# Mutating a nanobody against aldoketomutase

The target is aldoketomutase from a Rhodospirillaceae bacterium.

Target sequence: MADGNGGMRIRHTMIRVSDLRRSIEFYTQLLGMDLMRTRENEARGERVAYVGYGNEYSNHALELVEMMVPPDEYVHGNTYGHVALLVPSVEEMSAELKKAGVEFVLEPHSPRPDNPNLIAFIRDPDGYEVELTERG

Starting nanobody, numbered sequentially along its chain: QVQLVESGGALVQPGGSLRLSCAASGFTVSTYSMRWYRQAPGKEREWVAGMMKIGGYLSYEDSVKGRFTISRDDARNTVYLQMNSLKPEDTAVYYCNVVIGENYWGQGTQVTVSS

All structures and binding outcomes here are computed predictions, not measurements.

## Step 1

Problem: How would glycine 101 to asparagine, in CDR3, change the binder's engagement with the target?

Solution: It greatly weakens predicted engagement. In the parent, the best design so far, Gly101 makes a backbone hydrogen bond to target Glu25, but the variant has no reliable bound pose. A side chain may crowd this helix or restrict the binder's loop. The parent stays.

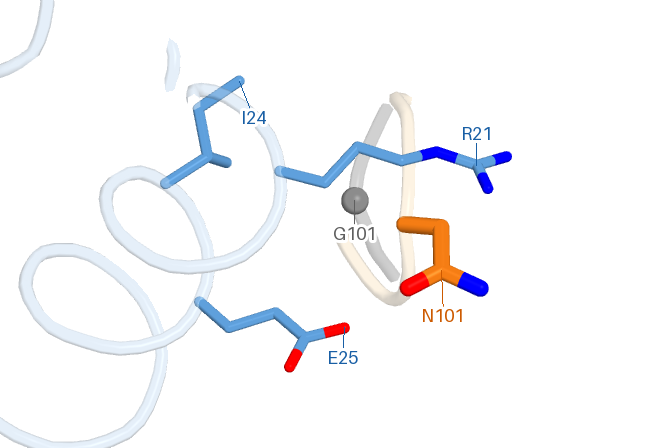
Glycine 101 to asparagine, with the old residue in gray, the new one in orange and target Arg21, Ile24 and Glu25 in blue. Dashes in these pictures mark polar contacts in a single prediction; the text counts only contacts that most of the models share.

## Step 2

Problem: Is threonine 31 to tyrosine with serine 33 to arginine, both in CDR1, an upgrade?

Solution: No, it is a large predicted downgrade. The parent's Thr31 grazes target Gln29, and its Ser33 makes a backbone hydrogen bond to the same residue. The variant cannot be placed with confidence. Added bulk is a plausible cause, though neither mutation can be singled out. Both are dropped.

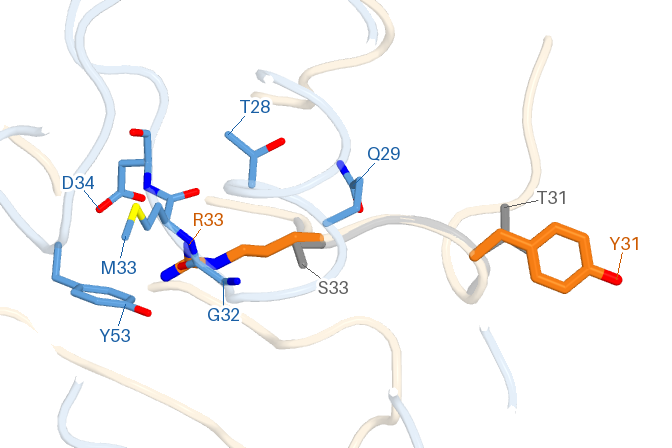
Threonine 31 to tyrosine and serine 33 to arginine, overlaid on the parent's pose, with target Thr28, Gln29, Gly32, Met33, Asp34 and Tyr53.

## Step 3

Problem: Should I expect serine 33 to glycine to leave binding intact, or change it?

Solution: Expect a change for the better. Binder Gly33 keeps the backbone hydrogen bond to target Gln29, so the serine side chain appears dispensable. This unchanged contact does not explain the gain. The variant becomes the parent.

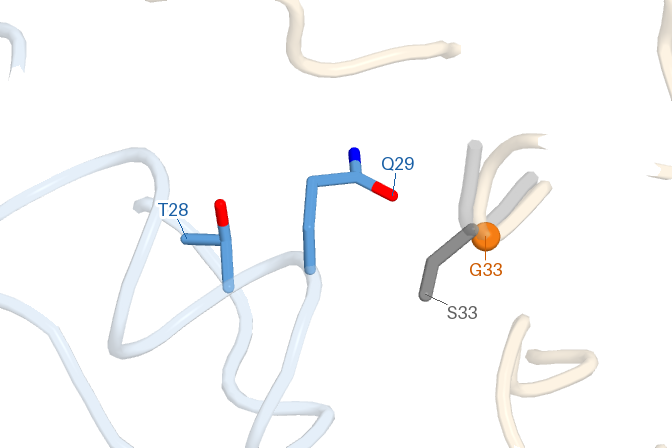
Serine 33 to glycine, with target Thr28 and Gln29.

## Step 4

Problem: For valine 99 to histidine, in CDR3, indicate the direction of any change in binding.

Solution: Downward: predicted binding deteriorates sharply. Binder Val99 rests against target Thr28 and Leu35 and makes a backbone hydrogen bond to Gln29. With histidine, no dependable pose emerges, suggesting that a larger, polar ring fits this spot poorly. Valine stays.

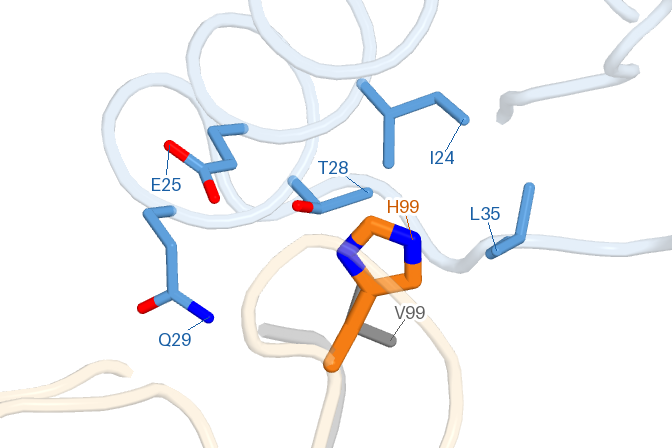
Valine 99 to histidine, overlaid on the parent's pose, with target Ile24, Glu25, Thr28, Gln29 and Leu35.

## Step 5

Problem: Would tyrosine 57 to serine, in CDR2, hurt how this binder sticks to the target?

Solution: Yes, it is predicted to hurt badly. Binder Tyr57 lies against target Pro88 and hydrogen-bonds to Glu92, while the variant's placement is uncertain. Serine keeps a hydroxyl but probably lacks the reach and surface for these contacts. The parent is kept.

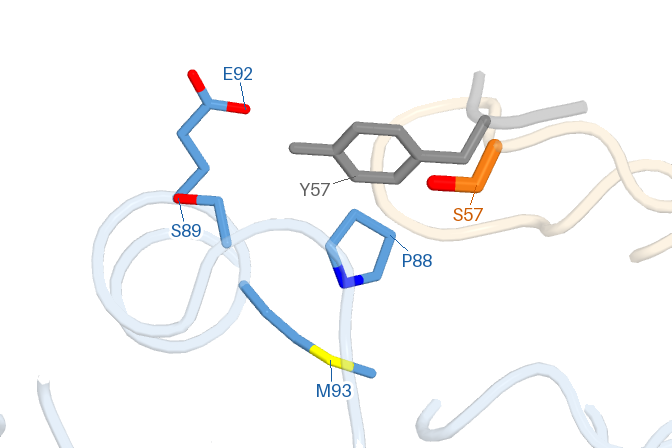
Tyrosine 57 to serine, with target Pro88, Ser89, Glu92 and Met93.

## Step 6

Problem: If I introduce asparagine 103 to methionine, in CDR3, does binding go down?

Solution: Yes, predicted binding drops steeply. Binder Asn103 both packs against target Leu35 and hydrogen-bonds to its backbone. Methionine offers a nonpolar surface but no amide for that bond, which may be why the variant lacks a convincing pose. Asparagine stays.

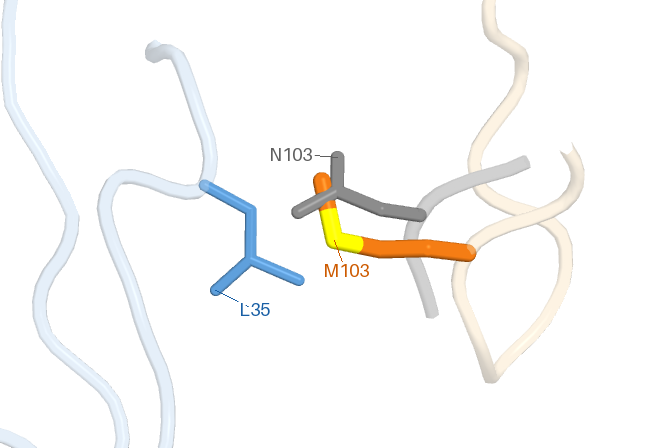
Asparagine 103 to methionine, with target Leu35.

## Step 7

Problem: How would tyrosine 57 to asparagine change the binder's engagement?

Solution: It weakens modelled engagement severely. The parent's contacts with target Pro88 and Glu92 give way to an uncertain pose. As with serine, a small polar group seems a poor substitute for a ring, whose flat face suits proline. The mutation is discarded.

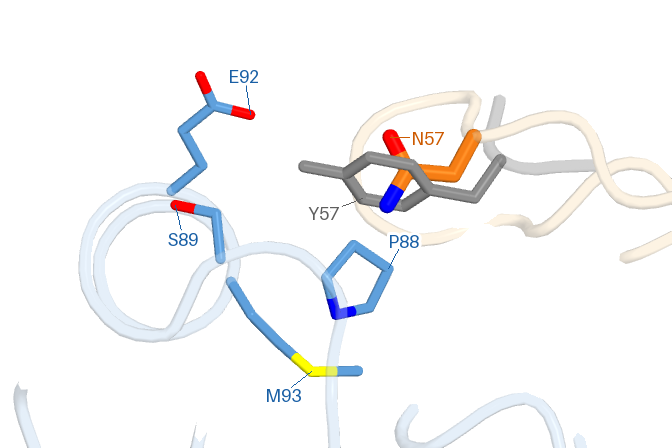
Tyrosine 57 to asparagine, with target Pro88, Ser89, Glu92 and Met93.

## Step 8

Problem: Is tyrosine 32 to arginine, in CDR1, with tyrosine 57 to histidine an upgrade?

Solution: No, the prediction is more of a sidegrade. Binder Arg32 keeps tyrosine's packing against target Gln29 and adds a salt bridge to Glu25. Binder His57 preserves the contact with target Pro88 and the hydrogen bond to Glu92, consistent with a need for a ring. The mutations could each be neutral or could offset one another. Neither is carried forward.

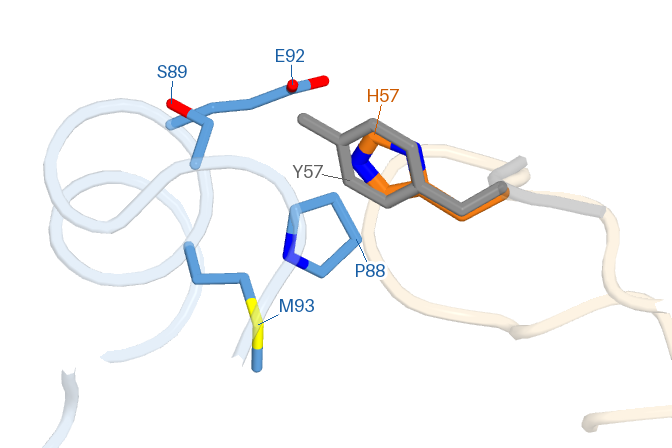
Tyrosine 57 to histidine, with target Pro88, Ser89, Glu92 and Met93.

## Step 9

Problem: Should I expect isoleucine 54 to valine with tyrosine 57 to tryptophan, both in CDR2, to leave binding intact, or change it?

Solution: Expect it to change for the better. Binder Trp57 retains the hydrogen bond to target Glu92 and extends its packing from Pro88 to Ser89, Glu92 and Met93. Binder Val54 still meets target Glu96 but gives up isoleucine's contacts with Leu30 and Met93.

Elsewhere, binder Gly33 loses its hydrogen bond to target Gln29, binder Arg35 its bond to the backbone of target Thr28, and binder Met52 its packing against target Met93. The broader ring may outweigh these losses, but neither mutation is tested alone. Both enter the parent.

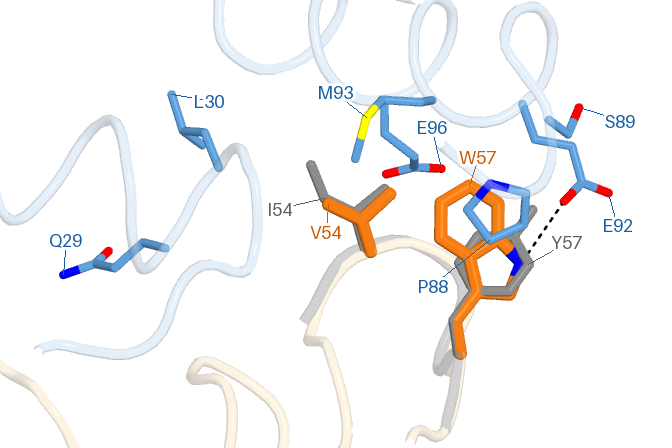
Isoleucine 54 to valine and tyrosine 57 to tryptophan, with target Gln29, Leu30, Pro88, Ser89, Glu92, Met93 and Glu96.

## Step 10

Problem: For valine 99 to tyrosine, indicate the direction of any change in binding.

Solution: Downward: predicted binding is far worse. Valine fits against target Thr28 and Leu35, whereas tyrosine yields no trustworthy pose. Together with the histidine result, this suggests too little room for a ring. Valine stays.

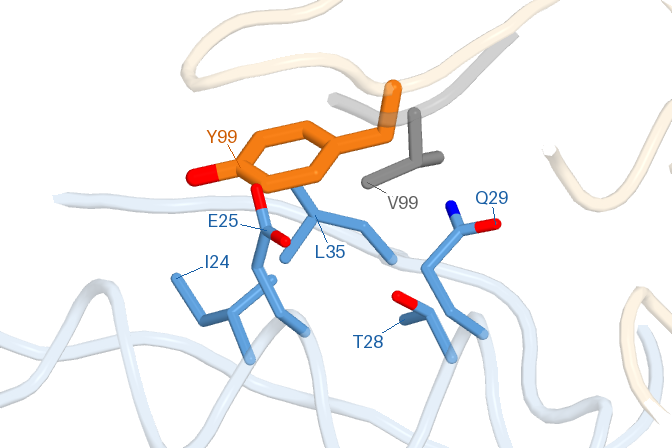
Valine 99 to tyrosine, with target Ile24, Glu25, Thr28, Gln29 and Leu35.

## Step 11

Problem: Would isoleucine 100 to threonine, in CDR3, hurt how the binder sticks?

Solution: Yes, it is predicted to hurt a great deal. Binder Thr100 keeps the backbone hydrogen bond to target Arg21, and binder Gly33 and Val99 regain theirs to target Gln29. Binder Trp57, however, loses its bond to target Glu92. These mixed changes do not readily explain so large a drop. Isoleucine is kept.

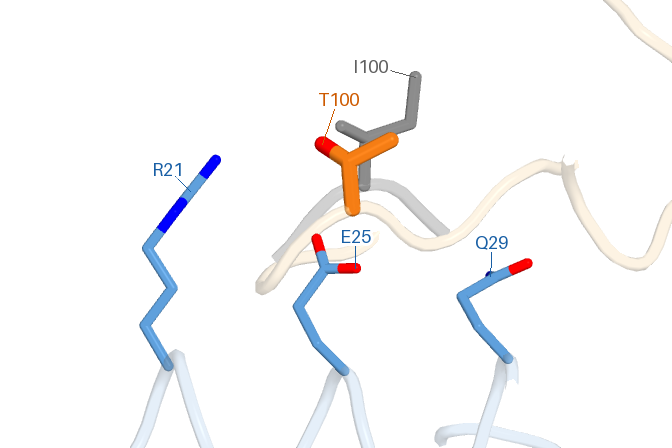
Isoleucine 100 to threonine, with target Arg21, Glu25 and Gln29.

## Step 12

Problem: If I introduce valine 54 to phenylalanine with glycine 101 to asparagine, does binding go down?

Solution: Yes, it drops heavily in the prediction. The parent's Val54 sits against target Glu96, and its Gly101 only brushes target Arg21, Ile24 and Glu25. The variant has no reliable placement. Asn101 is damaging by itself in step 1, so phenylalanine's part is unknown. Both are dropped.

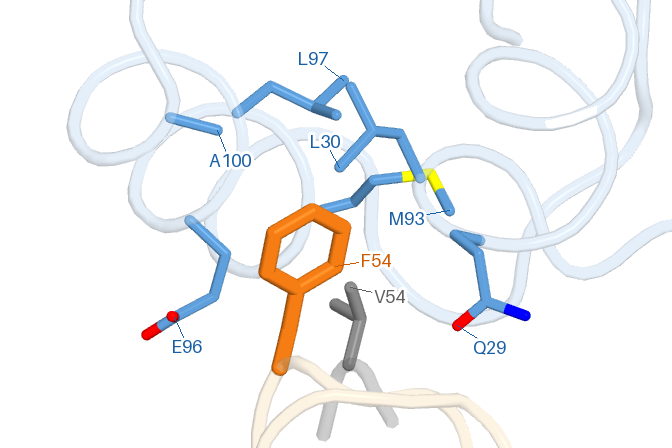
Valine 54 to phenylalanine, with target Gln29, Leu30, Met93, Glu96, Leu97 and Ala100.

## Step 13

Problem: How would glycine 101 to serine with asparagine 103 to isoleucine change engagement?

Solution: The pair greatly weakens predicted engagement, leaving the pose in doubt. Isoleucine cannot make asparagine's side-chain hydrogen bond to target Leu35, and serine adds a side chain where glycine skims the target helix. Either or both could be responsible. The parent stays.

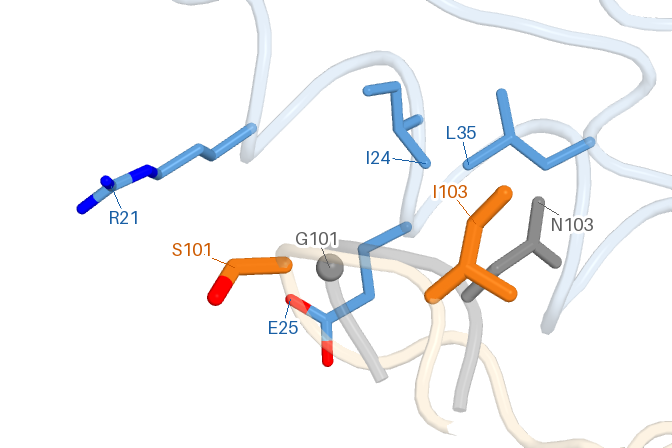
Glycine 101 to serine and asparagine 103 to isoleucine, with target Arg21, Ile24, Glu25 and Leu35.

## Step 14

Problem: Is tyrosine 32 to leucine an upgrade?

Solution: Yes, a predicted upgrade. Binder Leu32 packs against target Gln29 as tyrosine does, and binder Val99 recovers its backbone hydrogen bond to that residue. The smaller side chain may let CDR3 settle better against the helix. Leu32 joins the parent.

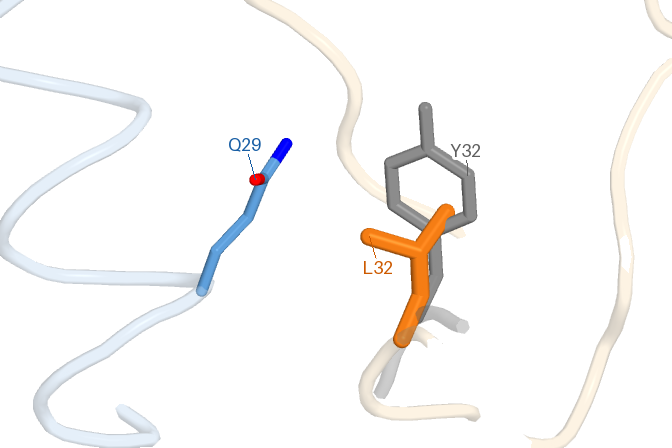
Tyrosine 32 to leucine, with target Gln29.

## Step 15

Problem: Should I expect asparagine 103 to alanine to leave binding intact, or change it?

Solution: Expect a change much for the worse. Alanine loses the hydrogen bond to target Leu35 and hardly reaches that residue. Binder Gly33 gains a backbone hydrogen bond to target Gln29, and binder Glu102 a salt bridge to target Arg21, but these apparently cannot compensate. Asparagine stays.

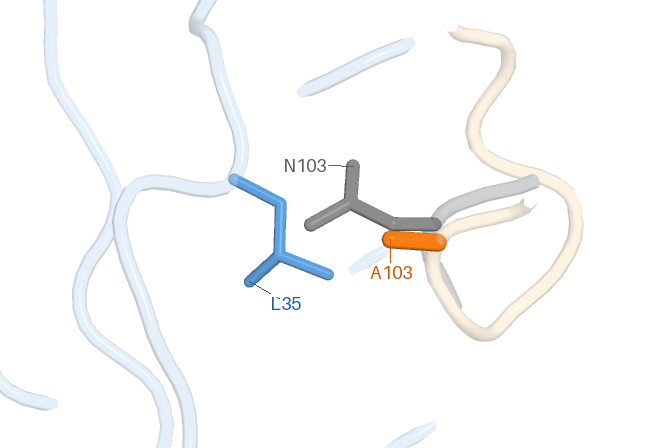
Asparagine 103 to alanine, with target Leu35.

## Step 16

Problem: For glycine 101 to leucine, indicate the direction of any change in binding.

Solution: Downward: predicted binding deteriorates. Leucine packs against target Arg21 and Glu25, which glycine only grazes, but binder Ile100 loses its backbone hydrogen bond to Arg21. The extra packing may come at the cost of a loop shape that glycine allows. The parent is kept.

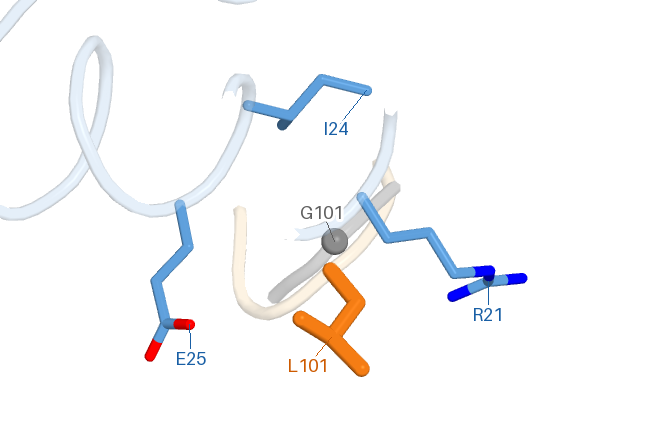
Glycine 101 to leucine, with target Arg21, Ile24 and Glu25.

## What this target wants from a binder

The best design is the one from step 14. It carries tyrosine 32 to leucine, serine 33 to glycine, isoleucine 54 to valine and tyrosine 57 to tryptophan. Its predicted binding is far better than the starting nanobody's, and its interface is modelled with confidence.

Final sequence: QVQLVESGGALVQPGGSLRLSCAASGFTVSTLGMRWYRQAPGKEREWVAGMMKVGGWLSYEDSVKGRFTISRDDARNTVYLQMNSLKPEDTAVYYCNVVIGENYWGQGTQVTVSS

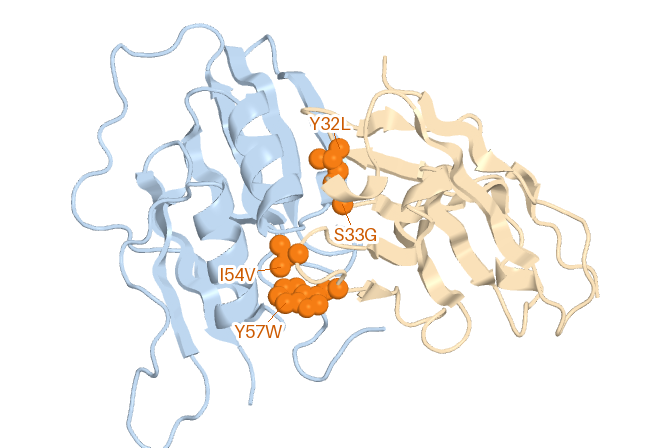
The whole final complex, with the target in pale blue, the binder in pale orange and the side chains that differ from the start as orange spheres.

Along the target's Arg21 to Gln29 helix and nearby Leu35, the predictions favor compact packing and hydrogen bonds involving backbone. On the binder, that means leucine at 32, glycine at 33 and 101, valine at 99, isoleucine over threonine at 100, and an asparagine amide at 103.

At target Pro88 and Glu92, they favor a hydrogen-bonding ring at binder position 57, with Trp57 plus Val54 the best combination tried. Binder Arg35 also forms a salt bridge with target Asp34, binder Trp47 contacts target Gly54 and Asn55, and binder Met52 rests on target Gly32, though no mutation tests these three positions.

The predictions argue against rings at binder position 99, small polar residues at 57, nonpolar replacements at 103, side chains at 101, and adding bulk at 31 and 33 together.